The binder covers a surface of the target, a DUF3757 domain-containing protein from Photobacterium damselae, that is made up largely of β-strands and loops, with hydrophobic side chains interspersed with polar and charged ones. The design, an 83-residue minibinder, pairs its third strand with a target strand and lays its first helix against the same surface. All structures and binding effects here are computed estimates that experiments would have to confirm.

Target sequence: MKCLSHQSLILFSVGLLTTTQIQASSSLEQDPNLYRHYYAAHEIQTYQSDTKQWSTEQASDCLSLTQGPNHTVQFSLVLFATNSHVCAMEGSGIWVGDTIRYLPTPEVREEAPNCELEINVTQDDISLSDIGGACREFYCGIKANIDQARFIRTHTTEQECRLVSD

Starting binder: NKYADIKITVDKNEENDSVIKIKFREKAPGGGPDELTPHEKEFVFPPKISAELIIMIIISYLEKIIEDPELLEEIKEILEKVL

Here is the predicted structure of the unmutated complex.
Amino acid sequence: MKCLSHQSLILFSVGLLTTTQIQASSSLEQDPNLYRHYYAAHEIQTYQSDTKQWSTEQASDCLSLTQGPNHTVQFSLVLFATNSHVCAMEGSGIWVGDTIRYLPTPEVREEAPNCELEINVTQDDISLSDIGGACREFYCGIKANIDQARFIRTHTTEQECRLVSD
Amino acid sequence: NKYADIKITVDKNEENDSVIKIKFREKAPGGGPDELTPHEKEFVFPPKISAELIIMIIISYLEKIIEDPELLEEIKEILEKVL
């Protein structure tokens, strides 16, 4: 009598507690229009050693987002800075609210243990946060930065960020 | 039809970045055969970036400013050899 009644009540209580879990998914995670190729055109300054003059040229930064399983996102990123110093990064992130948090490989964890990158998503833009500035040391030429790079959600292209044709 | 005196150099800077300089000459649109325009482009990449990614980034950039596909392919082939 005692064991059967207590076991039945315990099972009911445990079942009810397991149904109250809050979903962590963001509405931006479920937006199919987020998973696109983005561009950001801007000017850079380059030094021309044969003329010993600075010139202005156009560069186009890019960011590609591809939805992965289990709240993951594959991304690729190319940024251009002064003298065509380049940031180039690809990898996986995971959704945490409206932020995609970079999931570094074991190699990156070992060689750049302080690299913490976040991709912040809104309805209007996508911006990058290089927390503490450590990711740039691994992924950028010395004059380039990842922090505060920004892409406007409507500035999309059919060309994947890595720009590999054929 | 000799368009290019292609020279590609690969160096390291003090920060161990890969410094890639590309020099070539290209016939300007509407120019005569004696009017080859010199071009020089330098890129600076982080130390751990793969050669494959460097080549893709450089060729993708140059496709926007070089109209001659044979020149682009020759530059790509040299990059594949030196990187």
């Amino acid at each position: 009598m005692k064991c059967l009644s207590h076991q039945s009540l315990i099972l009911f209580s445990v079942g009810l507690l397991t149904t109250t879990q809050i979903q962590a998914s963001s509405s931006l995670e479920q937006d199919p229009n987020l998973y696109r190729h983005y561009y950001a055109a801007h000017e850079i300054q380059t030094y021309q050693s044969d003329t010993k003059q600075w010139s202005t040229e156009q560069a186009s930064d890019c960011l590609s987002l591809t939805q992965g399983p289990n709240h993951t996102v594959q991304f690729s990123l190319v940024l251009f800075a002064t003298n065509s110093h380049v940031c180039a990064m690809e990898g996986s992130g995971i959704w945490v609210g409206d932020t995609i948090r970079y999931l570094p490989t074991p190699e990156v964890r070992e060689e750049a243990p302080n690299c913490e990158l976040e991709i912040n998503v809104t309805q209007d833009d996508i911006s990058l946060s290089d927390i503490g500035g450590a990711c740039r040391e691994f992924y950028c030429g010395i004059k380039a930065n990842i922090d505060q790079a920004r892409f406007i959600r409507t500035h999309t292209t059919e060309q994947e960020c890595r720009l590999v044709s054929d | 039809n000799k368009y290019a005196d292609i020279k590609i150099t690969v160096d390291k800077n003090e920060e161990n970045d890969s410094v890639i300089k590309i020099k070539f000459r290209e016939k300007a649109p509407g120019g005569g055969p004696d009017e080859l325009t010199p071009h020089e482009k330098e890129f600076v990449f982080p130390p751990k970036i793969s050669a494959e990614l460097i080549i893709m980034i450089i060729i993708s950039y140059l496709e926007k400013i070089i109209e001659d596909p044979e020149l682009l392919e020759e530059i790509k082939e040299i990059l594949e050899k030196v990187l």

Each mutant is made from, and compared with, the parent sequence, meaning the best design at that point. All mutations are in the binder.

## Mutant 1: position 15

With E to K at position 15, computed binding goes down. In the parent sequence this loop residue rests against target I142, whereas lysine only grazes target I142 and E137. Elsewhere, binder I49 gains contact with target A88, but binder I57 and Y61 lose their packing against target V86 and F80, respectively. Looser packing may explain the decline.

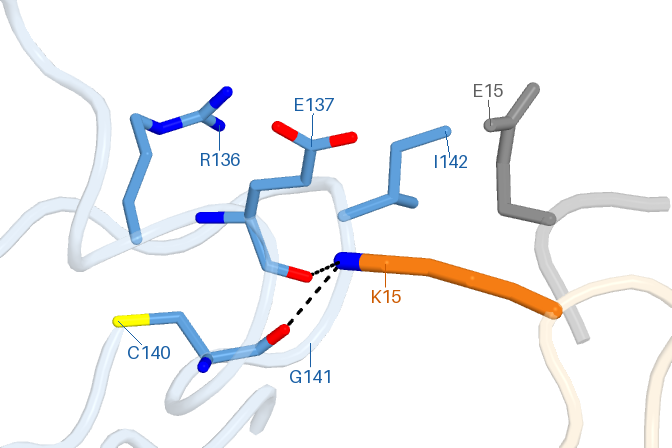
E to K at position 15 near target E137 and I142, with the old side chain gray, the new one orange and target residues blue. In every panel, a dashed line is a polar contact in that particular model; some don't hold up in repeat predictions, and the text doesn't count them.

## Mutant 2: positions 41, 42, 48 and 57

The combination of K to T at position 41, E to I at 42, K to H at 48 and I to V at 57 scores far below the parent sequence. No reliable complex is predicted. Binder K41 and K48 ordinarily form salt bridges with target E57 and E111, and binder I57 lies against target V78, F80 and V86. Removing both lysines while shrinking a hydrophobic side chain plausibly contributes, though the effects cannot be separated.

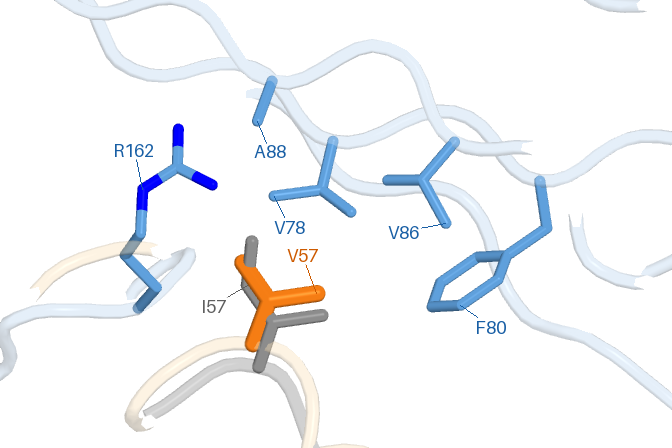
I to V at position 57, with target V78, F80 and V86.

## Mutant 3: position 44

The mutant with V to I at position 44 is expected to be a weaker binder. Both residues pair through backbone hydrogen bonds with target S84 and V86 and lean on target H85, so the contacts do not explain the drop.

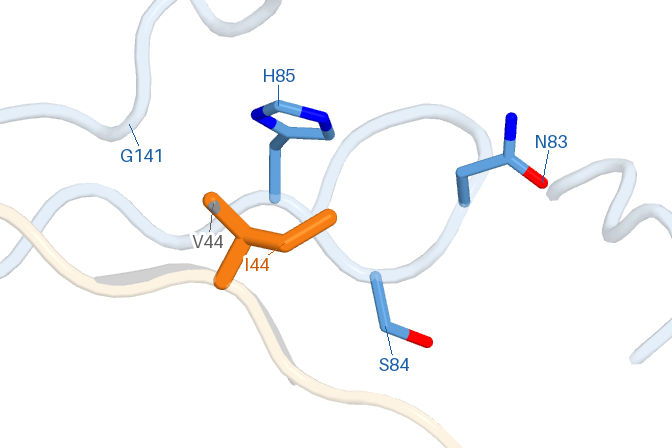
V to I at position 44, beside target S84 and H85.

## Mutant 4: positions 43, 46, 48 and 60

After F to S at position 43, P to V at 46, K to Q at 48 and S to K at 60, computed binding goes down sharply. The binder cannot be placed with confidence. Serine lacks the ring that meets target F80 and S84, valine replaces a rigid proline against target Y139 and C140, and neutral glutamine cannot form a salt bridge with target E111. Any of these could matter.

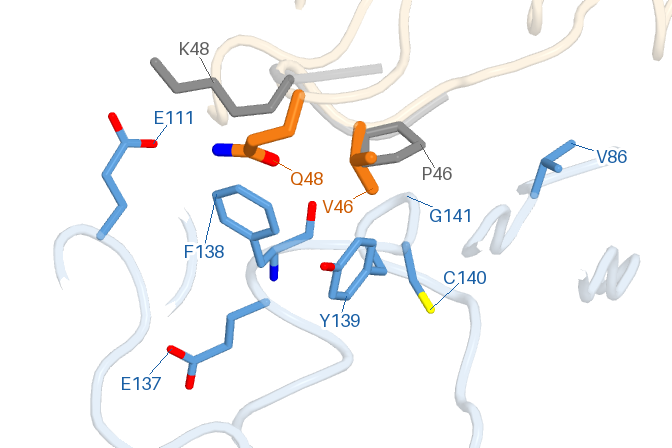
P to V at position 46 and K to Q at 48, overlaid on the parent pose near target E111, Y139 and C140.

## Mutant 5: position 56

M to N at position 56 scores far above the parent sequence. Methionine, in the first helix, packs against target R162, while the shorter, polar asparagine only brushes target R162 through S165. It may accommodate this terminal loop more easily, although such light contacts do not account for so large a gain. This mutant becomes the parent sequence.

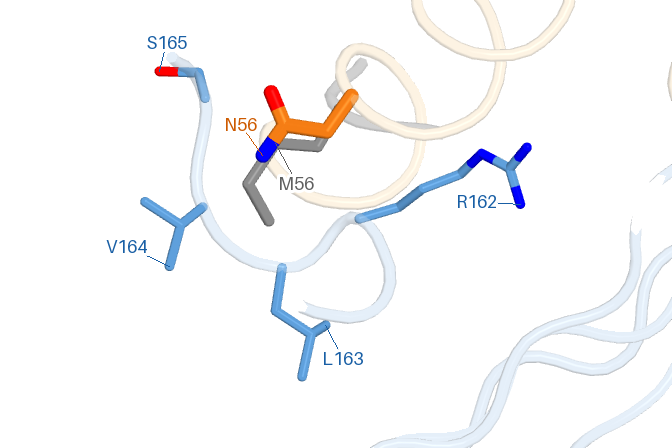
M to N at position 56, alongside target R162 through S165.

## Mutant 6: positions 43, 45, 48 and 53

Carrying F to Y at position 43, F to V at 45, K to H at 48 and L to W at 53, this mutant is expected to be a much weaker binder. Its placement is uncertain. Possible causes include reduced coverage of target V86 by position 45, loss of the lysine paired with target E111, and crowding by tryptophan where leucine meets target L163.

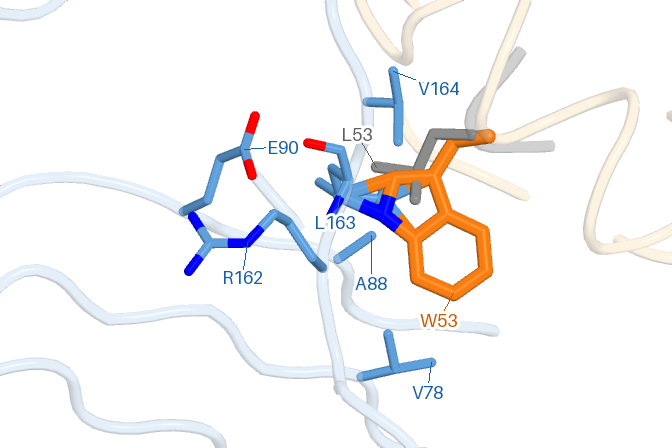
L to W at position 53, among target V78, A88, R162 and L163.

## Mutant 7: position 42

E to N at position 42 leaves computed binding essentially unchanged. Glutamate skims target N83 and S84, whereas asparagine hydrogen-bonds to the backbone of target Y47 and, through its own backbone, to target S84. Binder E40 gains a bond to the backbone of target S49, but binder K41 loses its bond to target S84. These changes may offset one another, and the mutation is not kept.

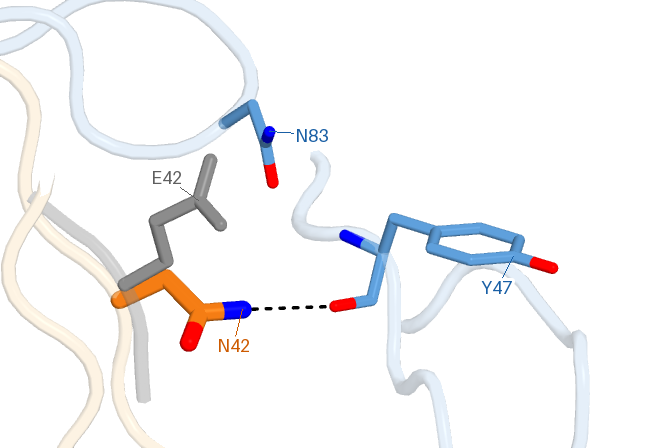
E to N at position 42, with target Y47 and N83.

## Mutant 8: positions 40, 41, 46 and 64

Together, E to N at position 40, K to H at 41, P to F at 46 and K to Y at 64 score far below the parent sequence. No dependable binding geometry emerges. Neutralizing position 40 should ease repulsion from target D50, but the lysine paired with target E57 is also gone, and phenylalanine may fit poorly in proline's place against target Y139 and C140.

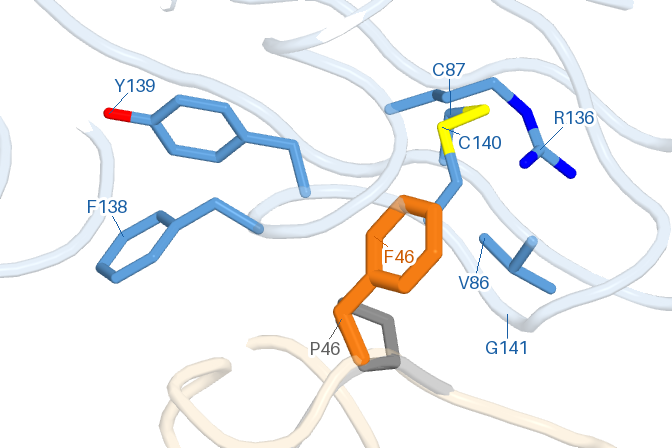
P to F at position 46, superimposed on the parent pose beside target Y139 and C140.

## Mutant 9: positions 40, 41, 46 and 64

With E to Q at position 40, K to S at 41, P to L at 46 and K to Y at 64, computed binding goes down steeply. The complex is again unresolved. Similar outcomes with different replacements suggest a need for binder K41 or P46, although both mutants also lose the glutamate bonded to target S49 and introduce binder Y64.

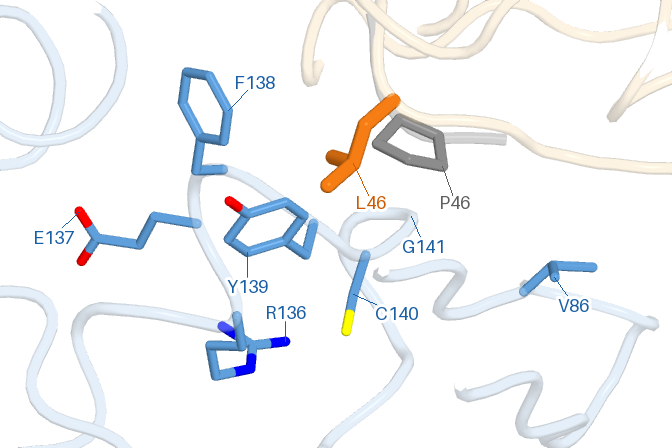
P to L at position 46, superimposed on the parent pose near target F138, Y139 and C140.

## Mutant 10: position 44

V to T at position 44 scores about level with the parent sequence. The backbone bonds to target S84 and V86 persist, as does contact with target H85. Threonine is close to valine in shape while isoleucine is larger, so size may matter more here than polarity. The parent sequence retains valine.

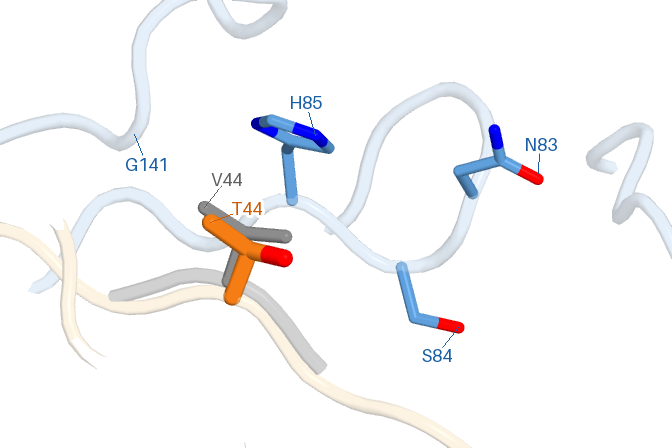
V to T at position 44, beside target S84 and H85.

## Mutant 11: position 15

After E to Y at position 15, computed binding holds roughly steady. Tyrosine rests against target I142 as glutamate does, and as lysine hardly does, suggesting that this contact counts for more than a negative charge. The mutation is not carried forward.

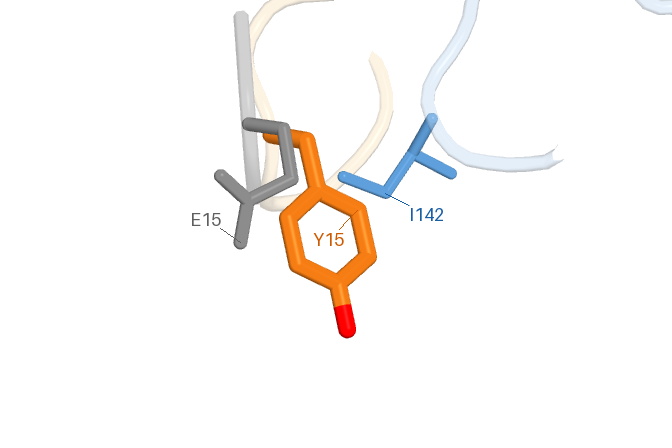
E to Y at position 15, next to target I142.

## Mutant 12: positions 15, 44, 56 and 61

A mutant combining E to K at position 15, V to I at 44, N to K at 56 and Y to I at 61 is expected to be a far weaker binder. It has no trustworthy bound model. The first two mutations each lower computed binding alone, and binder K56 could repel target R162. Isoleucine also displaces a tyrosine that hydrogen-bonds to target E57 and lies against target A59 and F80.

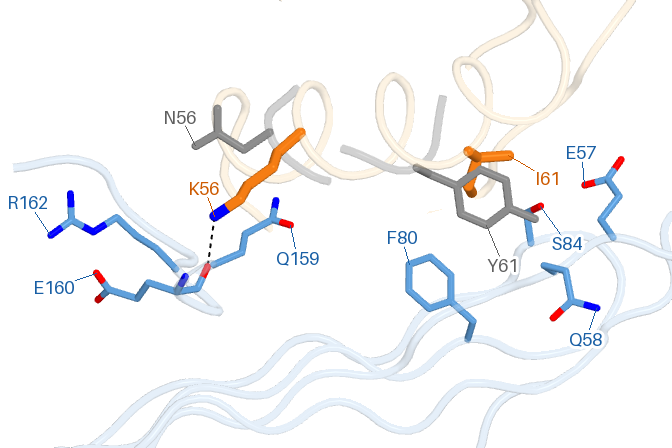
Y to I at position 61 and N to K at 56, with target E57, F80 and R162.

## Mutant 13: position 61

Y to I at position 61 alone scores far below the parent sequence. No convincing complex is modelled, so this mutation could suffice to explain the preceding result. Isoleucine is hydrophobic but offers neither a hydroxyl for target E57 nor a flat ring for target A59 and F80, and the site probably needs one or both.

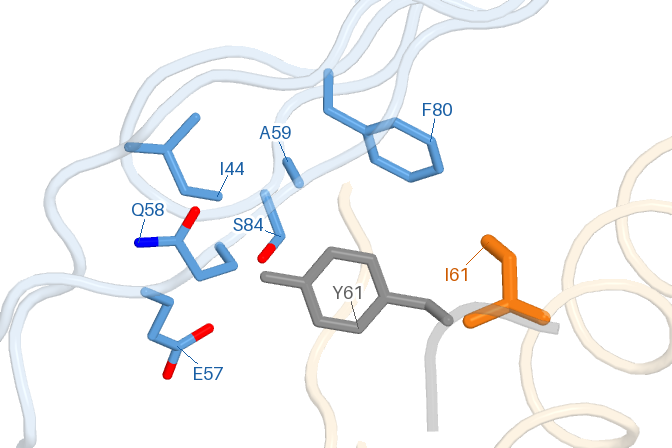
Y to I at position 61, near target E57, A59 and F80.

## Mutant 14: positions 44, 53, 63 and 65

With V to T at position 44, L to F at 53, E to K at 63 and I to H at 65, computed binding goes up. Where leucine meets target L163, binder F53 spreads across target V78, A88, E90 and R162. Position 63, previously without a steady partner, now contacts target V164 and hydrogen-bonds to the backbone of target S165. Binder N56 and I59 also settle against target V164.

Binder T44 preserves the strand pairing, and binder H65 only grazes target Q58. Broader helix packing is the likely source of the gain, but no single mutation can be credited. This mutant becomes the parent sequence.

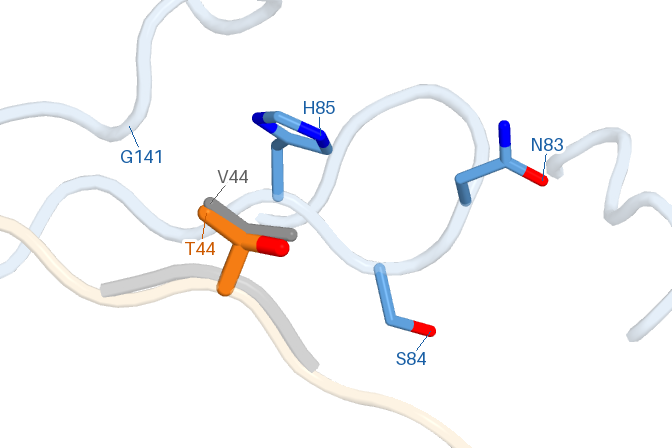
V to T at position 44, with target N83, S84, H85 and G141.

## Mutant 15: positions 15, 44, 56 and 61

The set of E to Y at position 15, T to I at 44, N to R at 56 and Y to R at 61 scores far below the parent sequence. Position 56 trades a hydrogen bond to the backbone of target R162 for a positive charge close to that arginine, a plausible penalty. Binder R61 forms a salt bridge with target E57 and still meets target A59 and F80, while positions 15 and 44 keep their partners.

Binder K23 and E42 gain contacts with target D50 and S84, respectively. However, binder K41 and F43 lose their interactions with target S84, and binder I57 its packing against target V86. The individual contributions remain unknown.

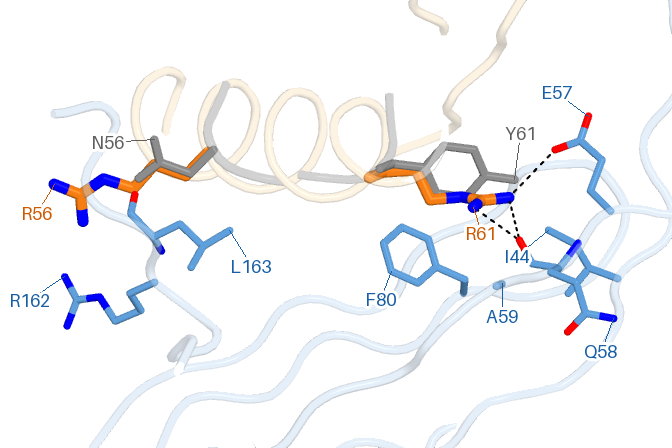
Y to R at position 61 and N to R at 56, with target E57, F80 and R162.

## What the predictions favor

The best design is mutant 14, which scores far above the start. It carries V to T at position 44, L to F at 53, M to N at 56, E to K at 63 and I to H at 65.

Final binder: NKYADIKITVDKNEENDSVIKIKFREKAPGGGPDELTPHEKEFTFPPKISAEFIINIIISYLKKHIEDPELLEEIKEILEKVL

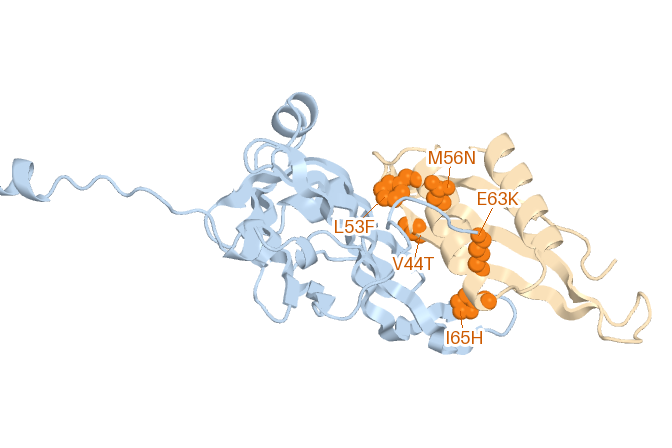
The final complex, with the target pale blue, the binder pale orange and side chains that differ from the start as orange spheres.

The predictions favor a binder strand paired with target S84 and V86, with a compact valine or threonine at position 44 between binder F43 and F45. On the helix, they favor tyrosine at 61 for target E57, A59 and F80, and small, polar asparagine at 56 beside target R162. These preferences at 44, 56 and 61 have support from single mutations.

Contacts and combined mutations suggest, less firmly, hydrophobic F53 and I57 over the patch around target V78, and binder I59 and K63 against target V164. They also support keeping binder P46 against target Y139 and C140, and lysines at 41 and 48 opposite target E57 and E111. At position 15, either glutamate or tyrosine can cover target I142.

The predictions disfavor lysine at 15, isoleucine at 44 or 61, and changing several established interface residues at once along the strand and its following loop. A positive charge at 56 also appears unfavorable, though it is tested only in combination.